Nanobody substitutions against an HTH asnC-type domain-containing protein

A methionine on a helix of the target, an HTH asnC-type domain-containing protein, offers its flexible, nonpolar side chain to the starting nanobody. Beside it runs a target strand whose backbone pairs with the binder's CDR3 loop. Every structure and binding outcome here is computed rather than measured.

Target sequence: MAAELDKIDLQILKILQENGRITNLQLSNEIGLSPAPTLERVRKLENAEYIKSYHALVDEEKLGLGIKTFIQISLDFHKNNTIQIFLDEIQKIKEVTECHHVTGQCDFLLKCYVRDIKSYEQLIMEKISRISVVKTFQTMMIMSTSKKEPIVPLEY

Starting binder sequence: QVQLVESGGALVQPGGSLRLSCAASGFIEGVLRMRWYRQAPGKEREWVAGIKVYDNSKKYEDSVKGRFTISRDDARNTVYLQMNSLKPEDTAVYYCAKIAEIGFGRYRTYWGQGTQVTVSS

Computed backbone of the complex, before any changes:
């Protein structure tokens, strides 16, 4: 295990979650260290996989993806490998960006992006409905998103 | 609980014809699509033909166009697949499916158990 993360390590993680393109100089100023030890700490966090990867968040509406939906999935457990069949099929559907095995009233929760109503109908009728192990599914169009932060809260 | 049951699968020589039937054990409200799929040994299930209930328009996978005809008989609650000019490549288990909207935004797919079609000399 990497040694316990200290307060500076947690501060680095917080800052990088908010601004992954921050320069090492700016980061060092914010945490109160010189650039060299700052870089060493960042490399430590990357090598230990506390930082797994860096990504950009895009504005999907500006890119023409005007419809976002969750889809609740209930499977028909008549086969030994029902879950694996479902997961294999979901990997083929590019519109599905998230697939979660959940507790509660359904088995899986999907998040999907499509361009318009026609594409939404195609996702439903041509892709999700063809999955043989899916018994029922419920769509929920996202009307708006009031909070969306790619930040894991650290320290309580 | 409504079930779909396919029938009409058989062993047939190349160039022959078969008619598959898909009957439902009861009424299914809200059906939007009626479809045939097939699964050859060692391959994934593939779509073959479909009807949109709204306008009765029909679509076919390219390899079966001109040879296969999908149809329905609403009075008998039955979907058919007429298969002509059969080829060895058409050998598969054939499944019918109906996609229904059972509530606002809620969908259910009904699948049959399949019927074997074998085309060999």
């Amino acid at each position: 295990m990497a040694a316990e993360l200290d307060k500076i390590d947690l501060q680095i993680l917080k800052i990088l979650q908010e601004n992954g393109r921050i320069t090492n100089l700016q980061l060092s100023n914010e945490i109160g260290l010189s650039p060299a030890p700052t870089l060493e700490r960042v490399r430590k966090l990357e090598n230990a996989e506390y930082i797994k990867s860096y990504h950009a968040l895009v504005d999907e509406e500006k890119l023409g993806l005007g419809i976002k939906t969750f889809i609740q999935i209930s499977l028909d457990f008549h086969k030994n490998n029902t879950i694996q069949i479902f997961l294999d099929e979901i990997q083929k559907i590019k519109e599905v960006t998230e697939c979660h095995h959940v507790t509660g009233q359904c088995d899986f929760l999907l998040k999907c992006y499509v361009r318009d109503i026609k594409s939404y109908e195609q996702l439903i009728m041509e892709k999700i409905s063809r999955i043989s192990v899916v018994k029922t599914f419920q769509t929920m169009m996202i009307m708006s998103t009031s909070k969306k932060e790619p930040i894991v809260p650290l320290e309580y | 609980q409504v079930q779909l049951v396919e029938s009409g699968g058989a062993l047939v020589q190349p160039g022959g014809s078969l008619r598959l039937s898909c009957a439902a054990s009861g009424f299914i409200e809200g059906v939007l699509r009626m479809r045939w799929y097939r699964q050859a040994p060692g391959k994934e299930r593939e779509w073959v033909a479909g009807i949109k209930v709204y306008d009765n328009s029909k679509k076919y996978e390219d390899s079966v166009k001109g040879r296969f005809t999908i149809s329905r008989d609403d009075a008998r609650n039955t979907v058919y697949l007429q298969m002509n000019s059969l080829k060895p490549e058409d050998t598969a288990v054939y499944y019918c499916a109906k996609i229904a909207e059972i509530g606002f935004g809620r969908y259910r797919t009904y699948w049959g158990q399949g019927t074997q079609v074998t085309v060999s000399s």

Numbering runs sequentially along each chain and follows no antibody scheme. Each variant is made from the baseline, the best binder so far.

Problem: Is Y107W with R108Q, both in CDR3, expected to enhance or reduce affinity?

Solution: It is expected to reduce it. In the baseline, Y107 lies against target I124, M125, F137 and T139 and pairs its backbone with F137. Binder R108 rests on target T136, near the like-charged K135. The variant cannot be placed reliably. Tryptophan may be too bulky here, but either substitution could be responsible.

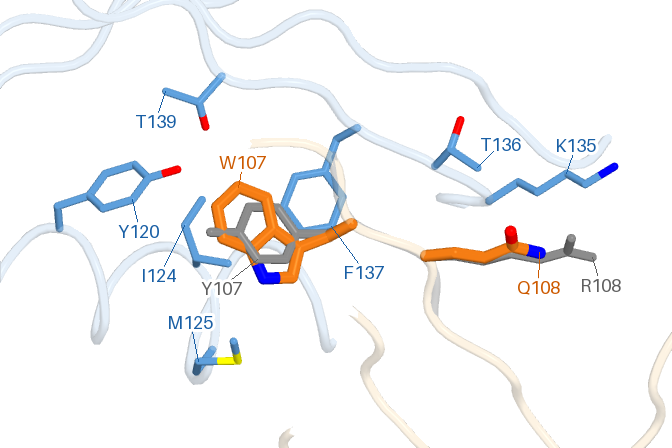
Y107W and R108Q near target I124, M125, T136 and F137, with old side chains gray, new ones orange and target residues blue. In every panel, a dashed line is a polar contact in that particular model; the text follows the consensus of the predictions, so the two can differ.

Problem: Suppose R33I in CDR1 and Y107K were present. Would this nanobody become a poorer binder?

Solution: Yes, a far poorer one by prediction. Baseline R33 forms a salt bridge with target E121 and leans on M125. Isoleucine cannot make that bridge, while lysine puts a charge where Y107 meets a largely nonpolar patch. No dependable bound structure shows which matters.

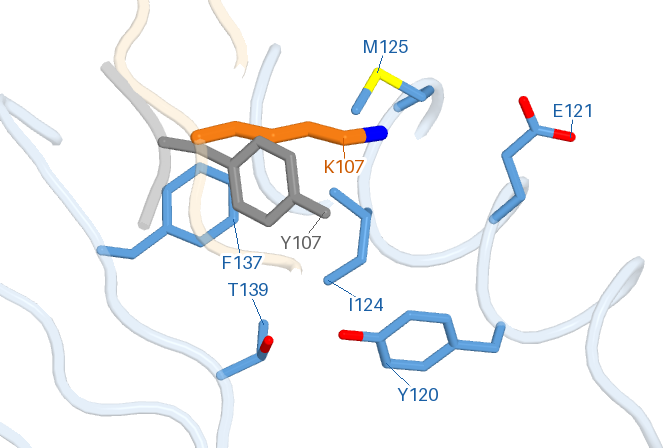
Y107K, laid onto the baseline's pose, near target I124, M125, F137 and T139.

Problem: I need a binder at least as good as the baseline. Does R106N in CDR3 clear that bar?

Solution: No, it is predicted to fall short. R106 only grazes target T136, F137 and Q138, and the variant's placement is uncertain, so the contacts do not explain the loss.

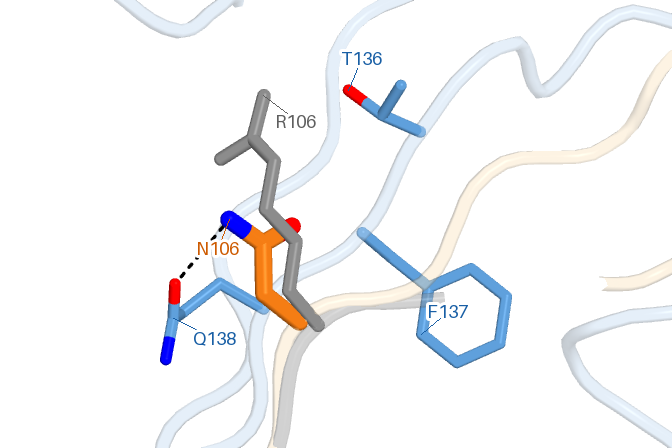
R106N beside target T136, F137 and Q138.

Problem: For binding to the target, is E101L in CDR3 an upgrade or a downgrade?

Solution: A large predicted downgrade. E101 has no lasting contact with the target, and the variant yields no trustworthy complex. The glutamate might support the loop's shape, but the contacts give no answer.

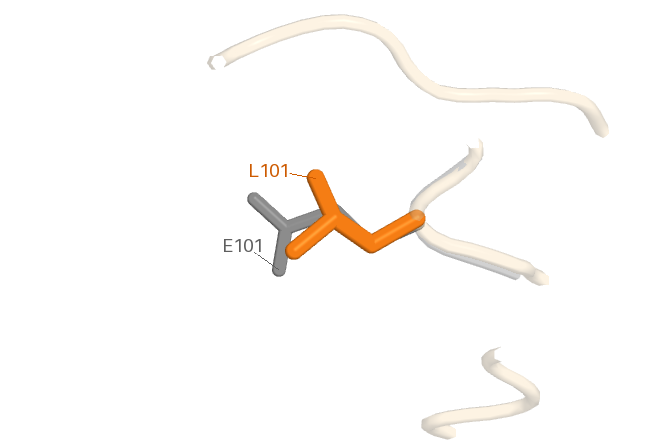
E101L, with no target residue close enough to be drawn.

Problem: Is G105D with Y107I, both in CDR3, expected to enhance or reduce affinity?

Solution: A reduction is expected. The backbone of G105 hydrogen-bonds to target Q138 and T139. Aspartate adds a charge beside this pairing, and isoleucine removes the ring at 107. How the variant sits is unclear, and the effects cannot be separated.

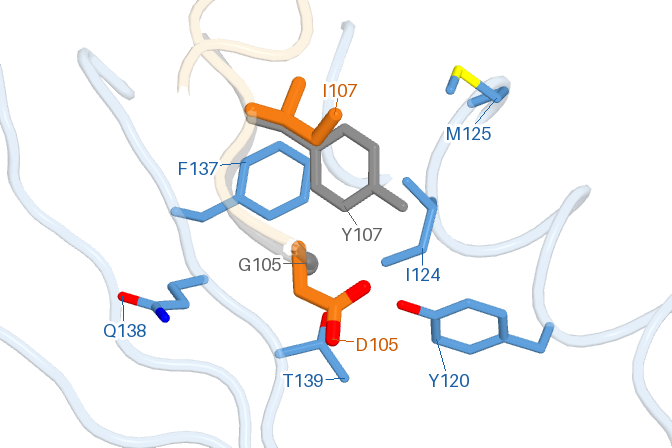
G105D and Y107I near target I124, M125, F137, Q138 and T139.

Problem: Suppose CDR1 carried L32D and R35K. Would binding be poorer?

Solution: Yes, it is computed to be much poorer. Baseline L32 touches target M125, while R35 hydrogen-bonds to target S129 and the M125 backbone and forms a salt bridge with E126. Aspartate is an unlikely partner for methionine, and lysine keeps arginine's charge without its broad hydrogen-bonding head. With no reliable model of the complex, both explanations remain inferences.

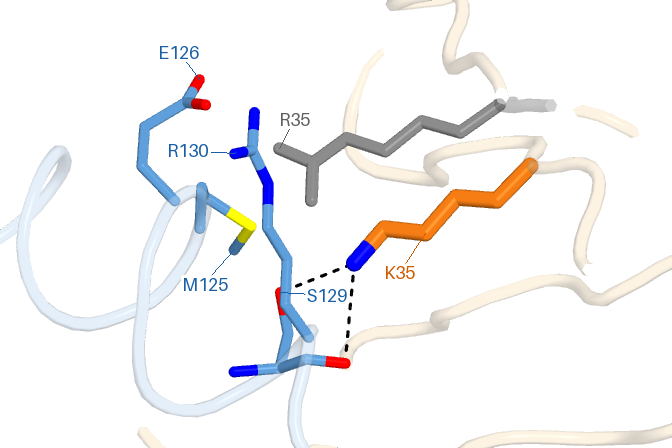
R35K beside target M125, E126, S129 and R130.

Problem: I need to match the baseline or beat it. Does I99F in CDR3 clear that bar?

Solution: Yes, and it is predicted to surpass it. I99 contacts target M125 and S129. F99 keeps both and reaches target F137, suggesting that the larger ring fills space between helix and strand. Binder R35 also engages target S129 and R130 more closely, although binder Y37 loses contact with R130 and binder E44 loses its salt bridge to target K92. I99F joins the baseline.

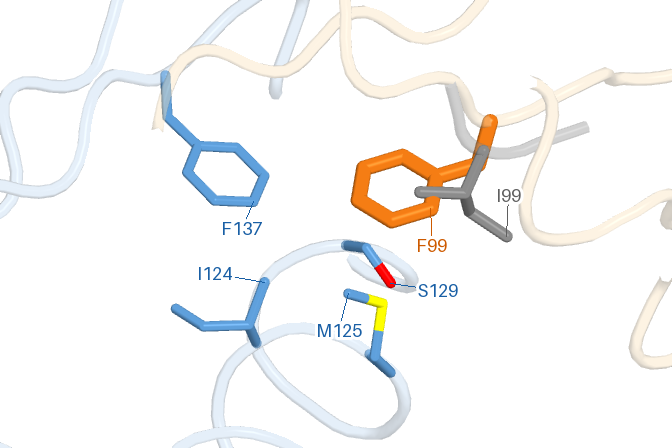
I99F among target I124, M125, S129 and F137.

Problem: For binding, is Y107Q an upgrade or a downgrade?

Solution: A steep downgrade, as modelled. The variant has no convincing bound position, but this substitution isolates the tyrosine. Flexible, polar glutamine probably cannot replace its ring against target I124, M125, F137 and T139.

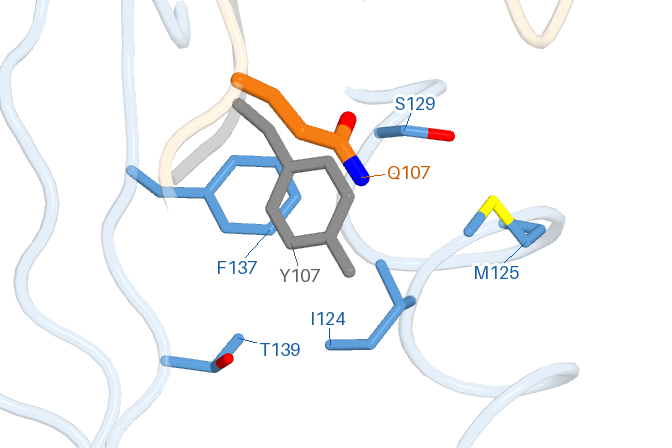
Y107Q, laid onto the baseline's pose, near target I124, M125, F137 and T139.

Problem: Is F104P with G105F, both in CDR3, expected to enhance or reduce affinity?

Solution: It is expected to enhance it. P104 keeps the backbone hydrogen bond that F104 makes to target Q138. F105 retains backbone bonds to Q138 and T139 and lays its ring against target Y120, T139 and M141, while binder Y107 loses contact with M125 and T139. The ring may bury more nonpolar surface and proline may stiffen the loop, though neither is tested alone. Both are carried forward.

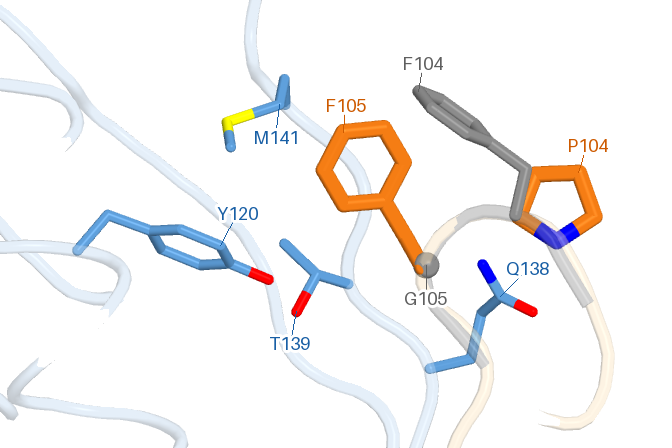
F104P and G105F beside target Y120, Q138, T139 and M141.

Problem: Suppose R106W and Y107V were present. Would the nanobody bind more poorly?

Solution: Yes, far more poorly in the prediction. W106 rests on target Q138 as R106 now does. V107 keeps its backbone bond and contact with target F137 but no longer reaches I124. In CDR1, L32 leaves target M125 and the salt bridges rearrange. Valine may be too short, though tryptophan could share the blame.

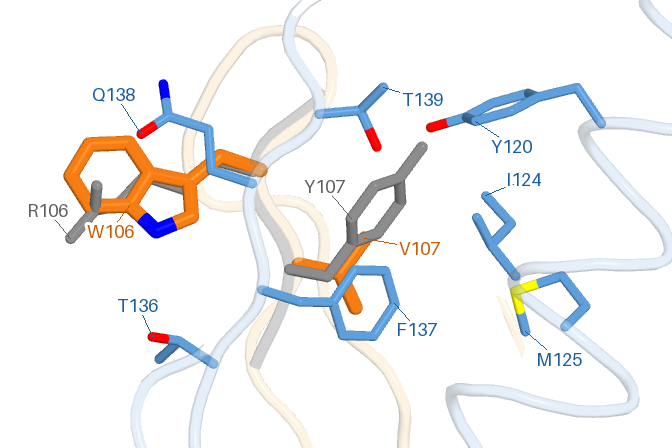
R106W and Y107V near target I124, F137 and Q138.

Problem: I need a binder no worse than the baseline. Does F99Y with F105Y qualify?

Solution: No, it is predicted to fall far short. Y105 keeps the contacts of F105. Y99 still meets target M125, S129 and F137 but loses I124, which F99 touches in this baseline. So small a shift hardly explains the drop, but burying either new hydroxyl could be costly.

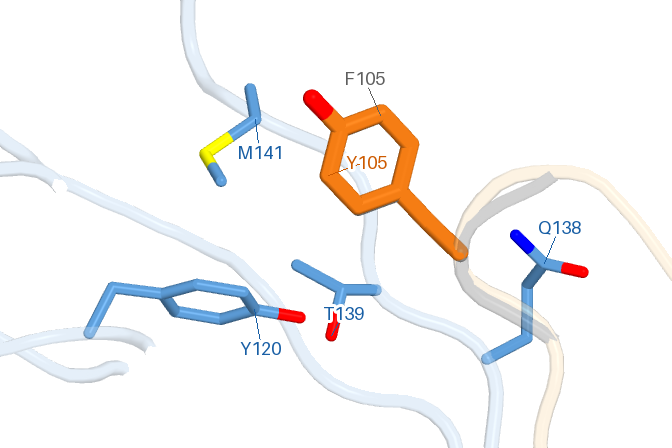
F105Y beside target Y120, Q138, T139 and M141.

Problem: For binding to the target, is T109E in CDR3 an upgrade or a downgrade?

Solution: A major computed downgrade. Both residues pair their backbone with target K135. Elsewhere, binder R35 and Y37 lose hydrogen bonds to the backbones of target S129 and R130, and binder E44 leaves target I85. Threonine's branched side chain favors an extended backbone, so replacing it may alter how the binder sits.

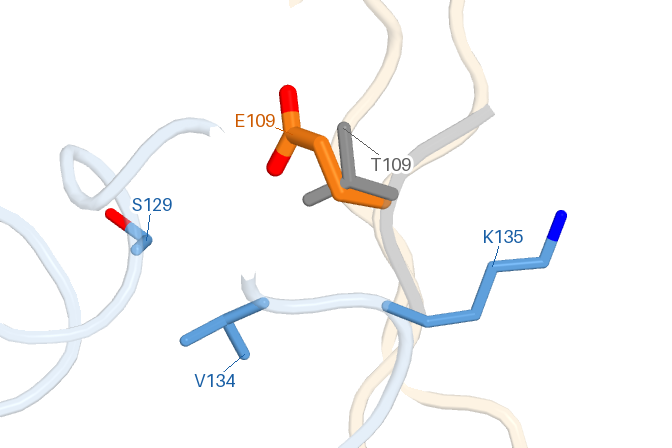
T109E near target S129, V134 and K135.

Problem: Is R33A in CDR1 expected to enhance or reduce affinity?

Solution: An enhancement is expected. In this baseline, R33 lies on target M125 and forms a salt bridge with E126, whereas A33 only brushes M125. However, binder K52 now settles against that methionine, and binder Y107 and E44 gain hydrogen bonds to target Y120 and N81, respectively. A very small side chain may leave room for a better overall fit. R33A enters the baseline.

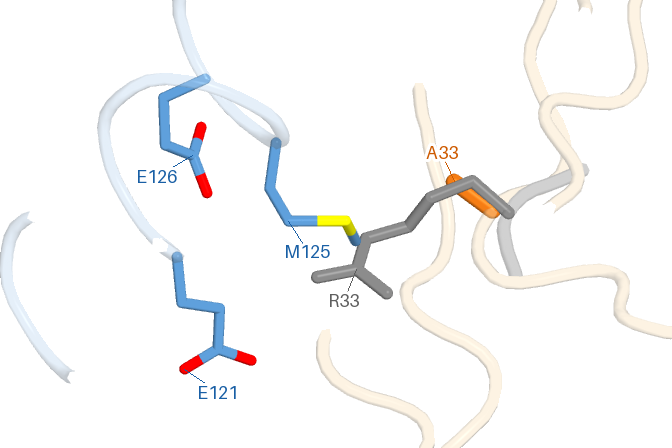
R33A beside target E121, M125 and E126.

Problem: Suppose F99H and F105T were present. Would this be a poorer binder?

Solution: Yes, it is predicted to be poorer. H99 keeps target S129 and F137 but loses M125. T105 adds hydrogen bonds to target Q138 and T139 yet gives up Y120 and M141, and binder E44 loses a salt bridge to target K79. The new polar bonds apparently do not repay these losses.

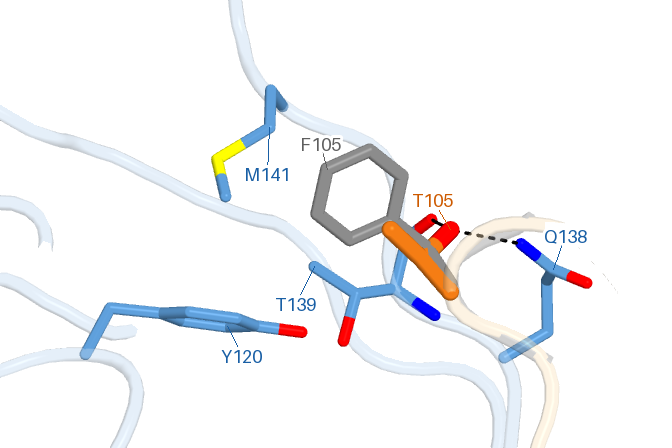
F105T near target Y120, Q138, T139 and M141.

Problem: I need a binder at least as good as the baseline. Does F105N with Y107R clear that bar?

Solution: No, its modelled binding falls short. The backbone bonds survive, and R107 still hydrogen-bonds to target Y120 and touches F137. However, N105 loses target Y120 and M141, and R107 loses I124. This suggests that nonpolar contact matters even when the strand pairing is intact.

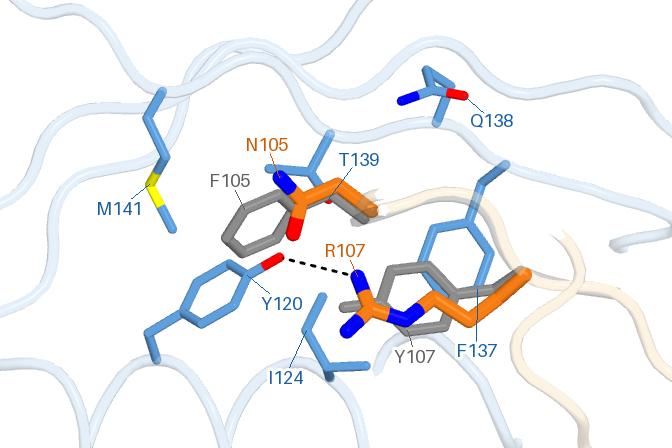
F105N and Y107R near target Y120, I124, F137, T139 and M141.

The best design overall carries R33A, I99F, F104P and G105F. It is predicted to bind far better than the start, through a confidently modelled interface.

Final binder sequence: QVQLVESGGALVQPGGSLRLSCAASGFIEGVLAMRWYRQAPGKEREWVAGIKVYDNSKKYEDSVKGRFTISRDDARNTVYLQMNSLKPEDTAVYYCAKFAEIGPFRYRTYWGQGTQVTVSS

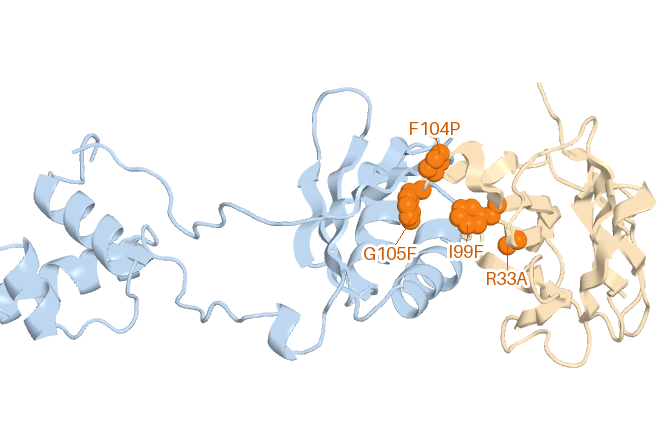
The whole final complex, with the target pale blue, the binder pale orange and the side chains that differ from the start as orange spheres.

Against this target, the predictions favor a CDR3 whose backbone at 105, 107 and 109 pairs with target T139, F137 and K135, with aromatic rings covering the adjoining surface. That means phenylalanine at 99 against target M125 and F137, tyrosine at 107 against target I124 and F137, and phenylalanine at 105, accompanied by P104, against target Y120 and M141. In CDR1 they favor nonpolar L32, a small residue at 33, and R35 for hydrogen bonds to the target helix. Framework Y37, E44, R45, W47 and W111 and CDR2 K52 and K59 add contacts, though none is varied here.

The predictions also favor keeping binder E101, R106 and T109, although their contacts look modest or absent. They disfavor every tested variant that replaces Y107, and those that put more polar side chains in place of F99 and F105, even tyrosine. Most of that evidence comes from paired substitutions, so each position's share remains uncertain.